# Fitting a nanobody to a PilZ domain

How do you cover a protein surface that is both greasy and charged? The site on this bacterial PilZ domain-containing protein mixes tryptophans, a leucine and methionines with several arginines, a lysine and a glutamate. A binder has to bury the nonpolar groups while leaving the charged ones with either a partner or access to water.

The target: MPAAKVASYVRRQPRWECDVEVVVEDDCGRELMGRVANMSDGGFMAECEEKVRLGSIVEVRVPGRGRLRAEVRWVLGWRFGAMILSETPEG

The starting binder, a 125-residue nanobody: QVQLVESGGGSVQAGGSLRLSCAASGRTSSIFALAWFRQAPGKERENVAVIFTDDGRTYYAESVKGRFTISRDNAKNTVYLQMNSLKPEDTAVYYCAALALRSGSYYPWDLDEYWGQGTQVTVSS

Co-folded model of the target and the binder:
Amino acid sequence: MPAAKVASYVRRQPRWECDVEVVVEDDCGRELMGRVANMSDGGFMAECEEKVRLGSIVEVRVPGRGRLRAEVRWVLGWRFGAMILSETPEG
Amino acid sequence: QVQLVESGGGSVQAGGSLRLSCAASGRTSSIFALAWFRQAPGKERENVAVIFTDDGRTYYAESVKGRFTISRDNAKNTVYLQMNSLKPEDTAVYYCAALALRSGSYYPWDLDEYWGQGTQVTVSS
């Protein structure tokens, strides 16, 4: 069995639209208000009141899910896309 | 594939106005943002304005707020940048850009970027 079957399983998790208010802790430790607008198991697209730094690591507190540690992969205005590195569930 | 063609650049005196246009063609349905960037000699390219296609909201760099306006004509697949109260520091090559979510990707960081060839704006004192 090629490793592609495991990768295919991951590729079957679709992106979904959402509208979830979050707290974004930037790489300087500032807590900023944000909103997640699109999410998958591996990443998300979000908005933030202040620009986050491209390539930085942010922590996002998502109500009902926990804390997501994520790397900012693109920035366009107040929107950014990020890759989830780890997750600490609520609780 | 998306093609972008800018027009409307030129030379103008400080305090003047210009309107840039960018016509988009091809597979435009996957575009989630249209933007203007600029690059002055010896400087890095910087985002000037963005319009998002899902809700029509706009973003402006602080240096251009109140002077520049981005707008879109969906019927013509065209985005505009109205530039008023121009200053010599606005002198740059202006680029239209389109950002699309990559087809088949489950990851929101996986983008296709499309760029025009640029149009020169020169603002003299």

All structures and outcomes here are computed rather than measured, so the predicted effects on binding may not hold. Residues are numbered sequentially along each chain, not by an antibody scheme.

Each trial makes one mutation in the working design, the best binder so far, and the mutation is kept only if it scores above that design. At the outset, the nanobody's CDR2 loop lies along target residues L76 to R79, while CDR3 reaches R12, R15, G43, W74 and M83.

## CDR3 near W74 and R15

Trial 1, L111I in CDR3, scores above the starting design. Leucine and isoleucine both rest against the target's W74, but with isoleucine present, binder L99 reaches that tryptophan too. Moving the side chain's branch closer to the backbone may let the loop settle more snugly around the ring. I111 joins the working design.

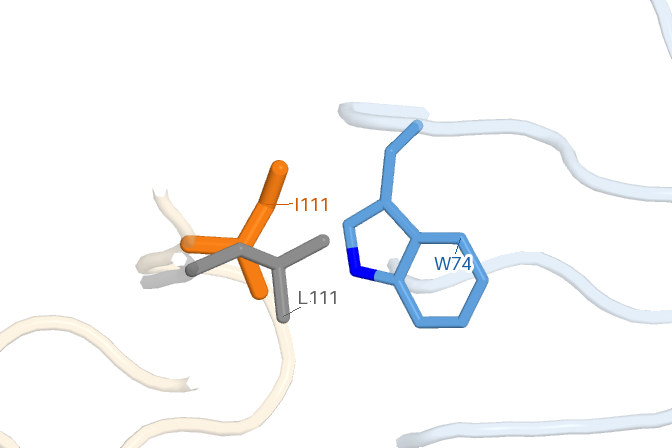
L111I beside target W74, with the old side chain in gray, the new one in orange and target residues in blue. The close-ups each come from a single predicted structure, whose polar contacts are dashed; a bond that most other predictions lack is treated as absent in the text.

Trial 2 makes Y106D, also in CDR3, and scores level with the working design. The tyrosine has a backbone hydrogen bond to target R15, whereas the aspartate only grazes R12, Q13 and R15. An acid looks well suited to these arginines, but no salt bridge forms, and Y106 stays.

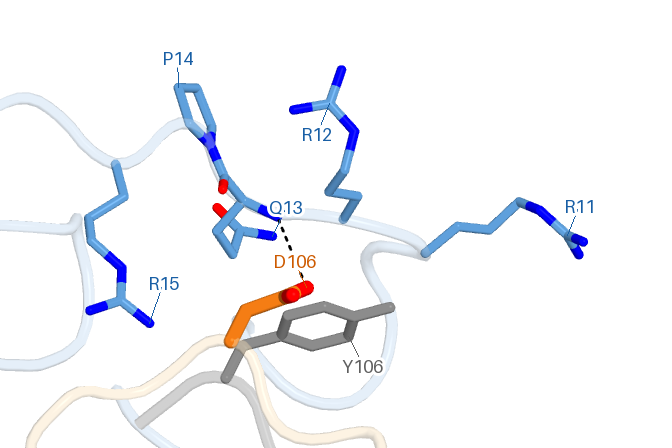
Y106D and the target stretch from R11 to R15.

The opposite charge, Y106R in trial 3, also leaves the score about where it was. The backbone hydrogen bond moves from target R15 to S40, and binder Y59 gains a hydrogen bond to target K51. Since a ring, an acid and a base fare alike, this side chain probably contributes little. The mutation is dropped.

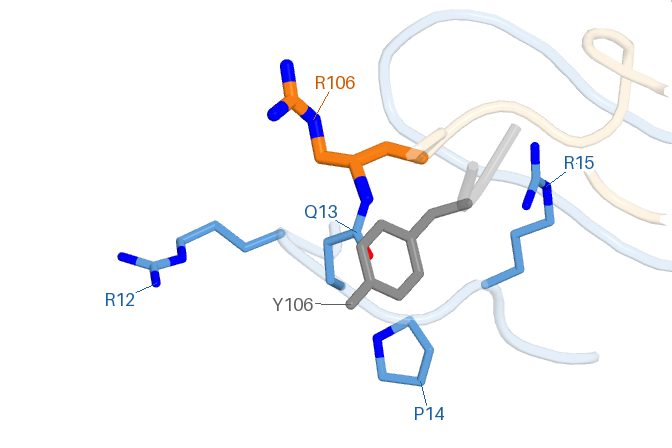
Y106R near target R12, Q13, P14 and R15.

## CDR2 along W78 and R79

In trial 4, R57Y in CDR2 scores above the working design. The arginine forms a salt bridge with target E47, but it also sits close to the positive charges of R35 and R79. Tyrosine instead lies against R79 and hydrogen-bonds to the backbone of W78. Elsewhere, binder F52 reaches W74 and Y59 bonds to K51, while D54 loses its salt bridge to R79.

A flat ring suits an arginine neighbor, and the gain plausibly combines that fit and the new hydrogen bond with relief from repulsion. Y57 is carried forward.

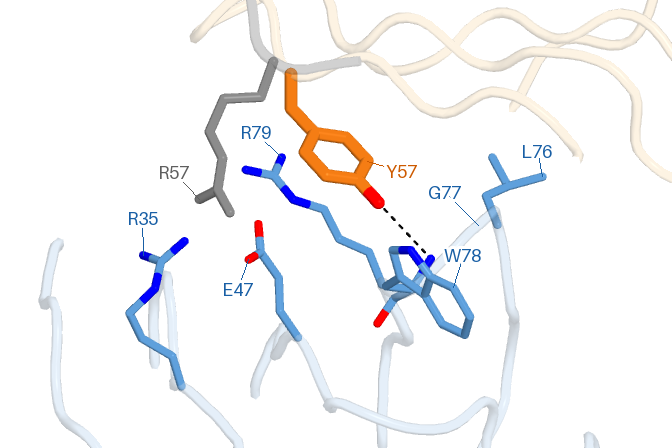
R57Y among target R35, E47 and residues L76 to R79.

## CDR3 and CDR1 around Q13, P14 and W74

Trial 5 repeats Y106D, now with Y57 in place, and again scores about the same as the working design. Here the tyrosine has no lasting contact with the target, and the aspartate merely brushes K5 and S40. Little is lost or gained, so the tyrosine remains.

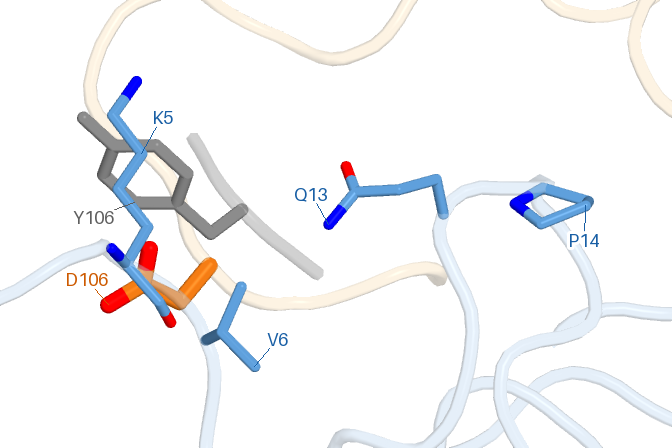
Y106D with target K5, V6, Q13 and P14.

With I111P, trial 6 scores above the working design. Proline keeps the contact with target W74, and the visible changes lie elsewhere. The backbones of S29 and I31 in CDR1 now hydrogen-bond to target Q13, and binder D54 bonds to the backbone of W16. In exchange, CDR3 gives up contacts from Y107 to target G42 and from P108 to F44, along with W109's hydrogen bond to G42.

Proline restricts the backbone, so it may hold CDR3 in a shape that seats the nanobody better. The working design now carries Y57 and P111.

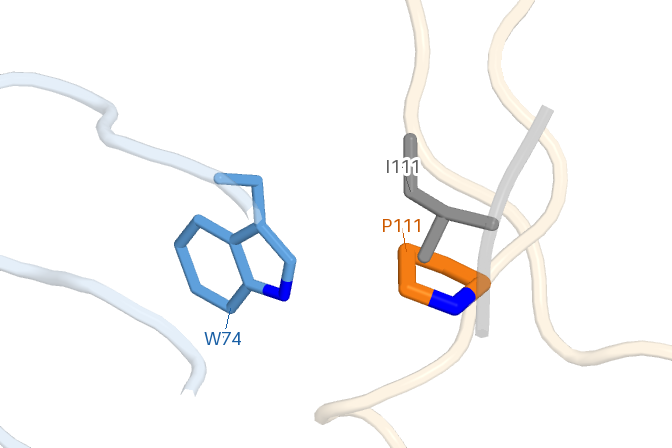
I111P next to target W74.

Trial 7, F32Y in CDR1, scores neither clearly above nor below the working design. Phenylalanine touches target P14 and W74, while tyrosine keeps only P14. The added hydroxyl is tolerated but finds no hydrogen-bond partner on the target, and F32 stays.

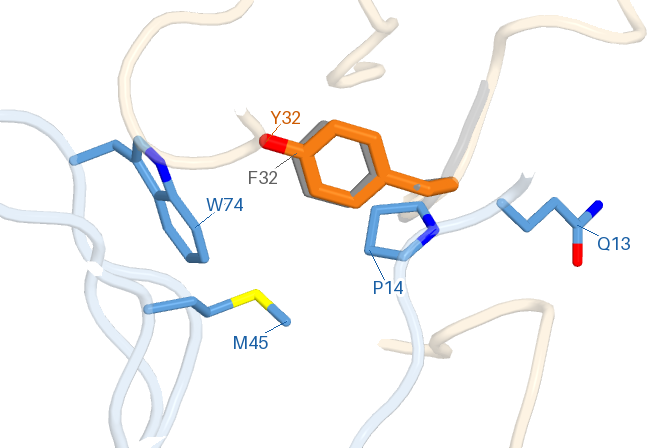
F32Y with target Q13, P14, M45 and W74.

## The patch from G42 to M83, and the R79 edge

W109R, the CDR3 mutation of trial 8, scores far below the working design and is discarded. The tryptophan hydrogen-bonds to target S40 and spreads over G42, G43, F44, G81, A82 and M83. Arginine holds on to just G42 and M83, and the binder shifts on the target. Binder Y107 picks up N38, but CDR1 loses its bonds to Q13 and its contact with P14.

Glycines have no side chains, so they leave a surface that a broad ring can lie close against. A flexible, charged arginine is probably a poor cover for it.

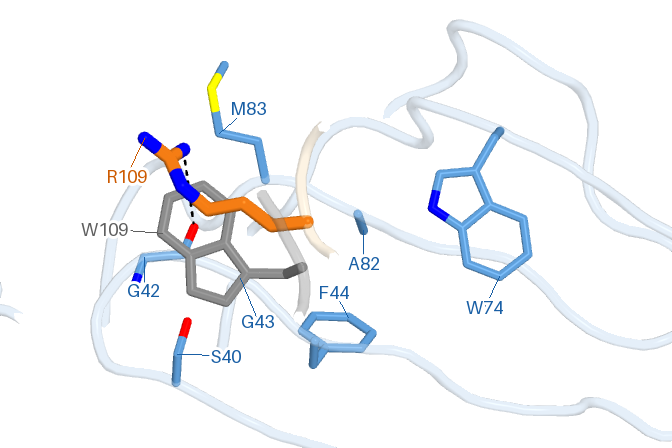
W109R over target S40, G42, G43, F44, W74, A82 and M83.

Trial 9 restores the original CDR2 residue with Y57R and scores below the working design. The salt bridge to target E47 returns, as does the one from binder D54 to R79. So does the crowding of positive charge near R35 and R79, while the bond to the W78 backbone and the CDR1 contacts with Q13 and P14 disappear. The salt bridges apparently cannot make up for these costs, and Y57 is retained.

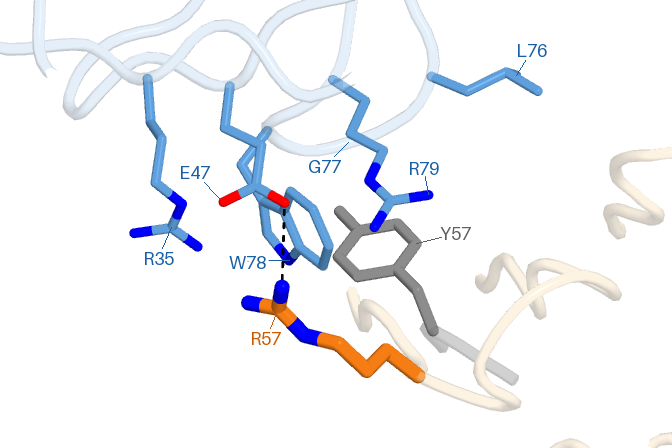
Y57R beside target R35, E47 and residues L76 to R79.

Cutting the CDR3 tryptophan down to a methyl group, W109A in trial 10, scores below the working design as well. Alanine reaches only target A82 and M83. Other binder residues make new contacts, F52 with M45, Y106 with G42 and P108 with F44, while CDR1 again lets go of Q13 and P14. Alanine brings no charge, so the drop suggests that the ring's own coverage and hydrogen bond matter. W109 stays.

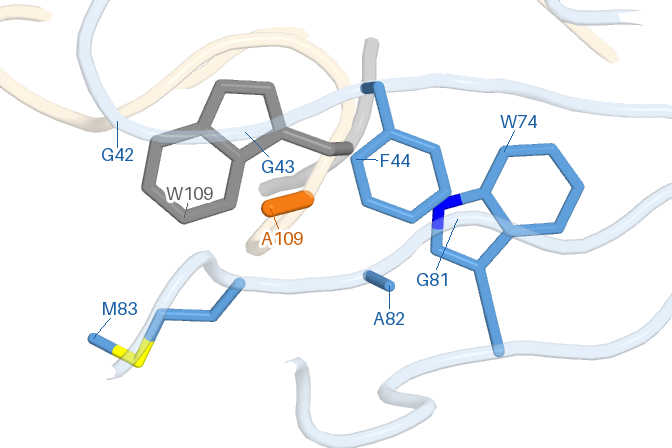
W109A with target G42, G43, F44, W74, G81, A82 and M83.

## The CDR3 rim and the surface around L76

Trial 11 tries G104S in CDR3, and the score holds about steady, so the glycine is kept. It has no consistent target contact, and serine only skims the target's Y9. Binder S29, I31 and T53 all lose their hydrogen bonds to Q13 at no evident cost. Losing those bonds is therefore unlikely to explain the drops in other trials by itself.

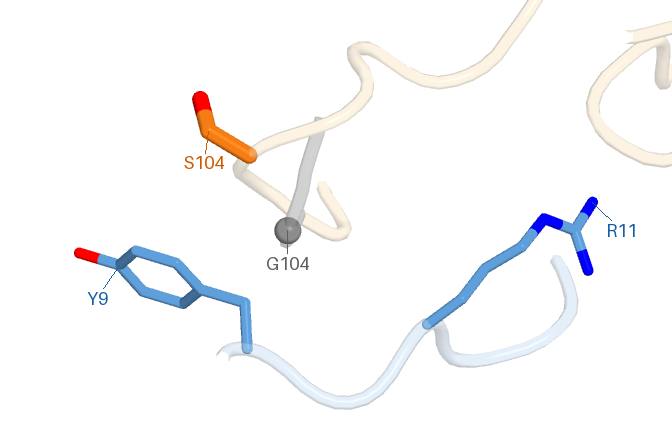
G104S near target Y9 and R11.

F52G in CDR2 puts trial 12 below the working design. The phenylalanine sits against target W74, L76 and R79, and glycine makes no stable contact at all. The binder shifts position, its Y57 gains a bond to the L76 backbone, and CDR1 comes away from Q13 and P14. The ring likely fills a nonpolar space that helps set the binder's orientation, and it remains in the design.

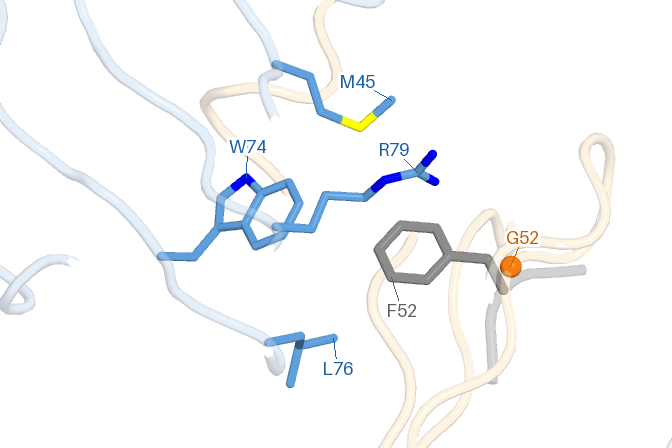
F52G facing target M45, W74, L76 and R79.

Trial 13, Y107H in CDR3, scores on a par with the working design. Tyrosine leans on target S40, which the smaller histidine hardly reaches, and binder I31 and T53 lose their bonds to Q13. The S40 contact appears to be a minor one. With nothing gained, Y107 stays.

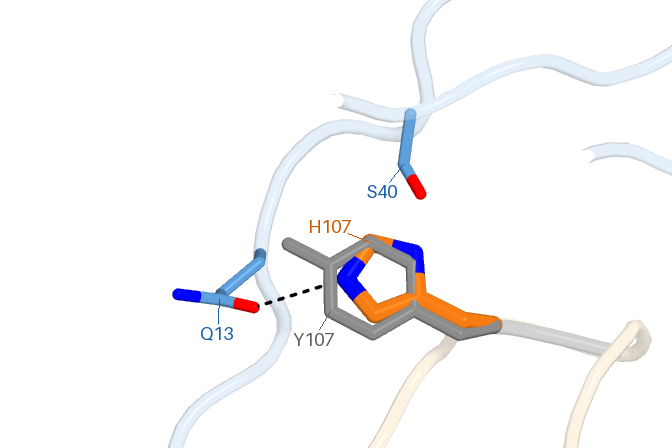
Y107H near target Q13 and S40, with the old binder laid onto the new pose.

## The stretch from W74 to R79

In trial 14, the CDR2 mutation Y57I scores below the working design and is set aside. Isoleucine still touches target R79, but it has no hydroxyl to offer the W78 backbone, and the CDR1 contacts with Q13 and P14 are lost. Since isoleucine is uncharged too, tyrosine's advantage seems to go beyond simply avoiding repulsion.

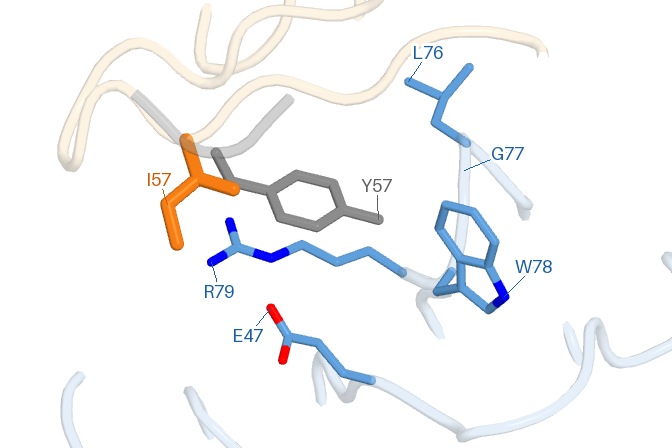
Y57I with target E47 and residues L76 to R79.

Trial 15 enlarges a CDR3 side chain with L99F and scores below the working design. Leucine spans target W74 and L76, whereas phenylalanine touches only L76. Binder I31, D54 and L101 also lose their contacts with Q13, W16 and P14, respectively. The rigid ring may fit this space poorly enough to disturb its neighbors, so L99 is retained.

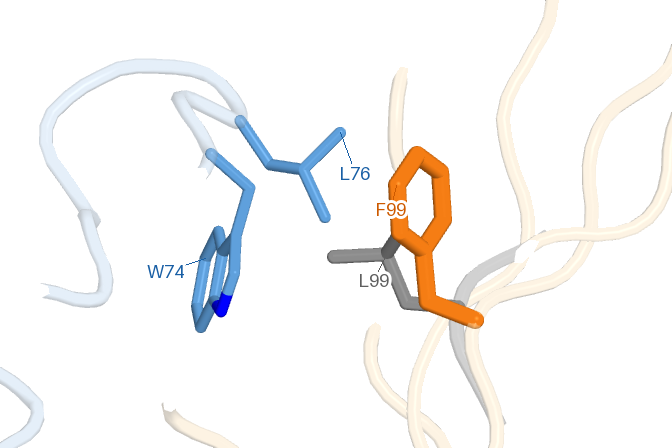
L99F beside target W74 and L76.

Y57Q, in trial 16, also lands below the working design. Glutamine can form hydrogen bonds, yet here it makes only glancing contact with target E47, W78 and R79. Binder D54 regains its salt bridge to R79, and CDR1 loses Q13 and P14. Of the residues tried at 57, only tyrosine both lies against R79 and bonds to the W78 backbone, which may be why it does best. It stays.

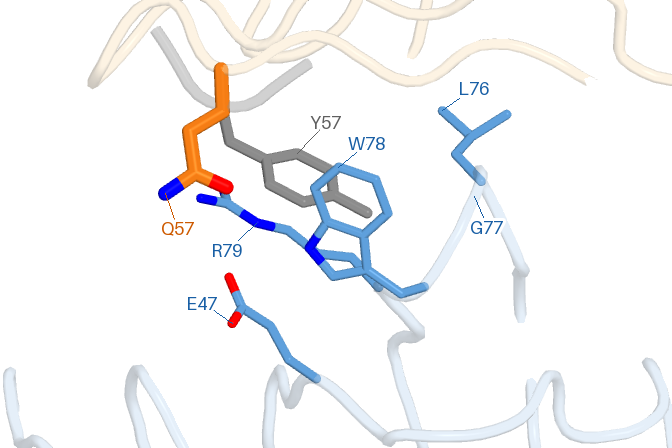
Y57Q with target E47 and residues L76 to R79.

Trial 17 places an acid in CDR2 with Y59D, which scores below the working design and is not kept. The tyrosine hydrogen-bonds to target K51 and rests against K51, G77 and W78. Aspartate keeps G77 and bonds to W78, but it loses the lysine despite their opposite charges, probably because it is too short. The CDR1 contacts with Q13 and P14 go as well.

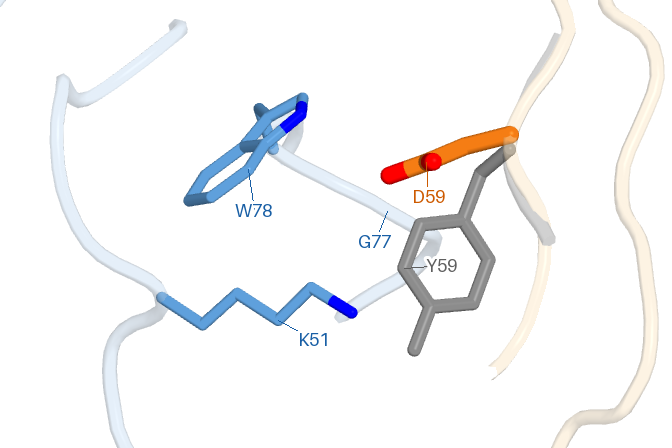
Y59D near target K51, G77 and W78, with the old binder laid onto the new pose.

## What this target wants

The best design overall comes from trial 6 and differs from the start by R57Y and L111P, the latter reached by way of isoleucine. It scores far above the starting nanobody, though its predicted interface carries only moderate confidence.

The final sequence: QVQLVESGGGSVQAGGSLRLSCAASGRTSSIFALAWFRQAPGKERENVAVIFTDDGYTYYAESVKGRFTISRDNAKNTVYLQMNSLKPEDTAVYYCAALALRSGSYYPWDPDEYWGQGTQVTVSS

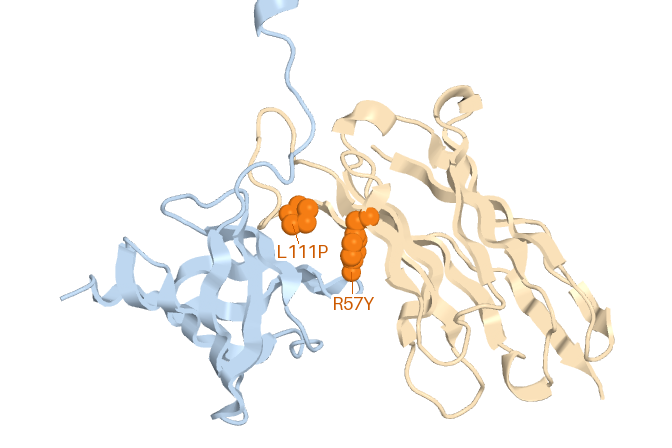
The final complex, with the target in pale blue, the binder in pale orange and the side chains that differ from the start as orange spheres.

The predictions favor an interface carried by aromatic side chains. Binder position 109 wants a broad ring, tryptophan, over the patch from target G42 to M83. Position 52 wants a phenylalanine against W74, L76 and R79. At 57 and 59, tyrosines pair ring contact with a hydrogen bond, to the W78 backbone and K51 respectively. Beside W74, the models prefer compact nonpolar residues, leucine at 99 and proline at 111. Positions 32, 104, 106 and 107 accept the changes tried without benefiting from them.

The predictions argue against shrinking the rings at 52 and 109, adding bulk at 99, and replacing tyrosine 57 with an aliphatic or flexible polar residue. They also discourage trading the rings at 57, 59 or 109 for charges. On this site, even an opposite charge nearby is not expected to make up for the loss of a well-seated ring.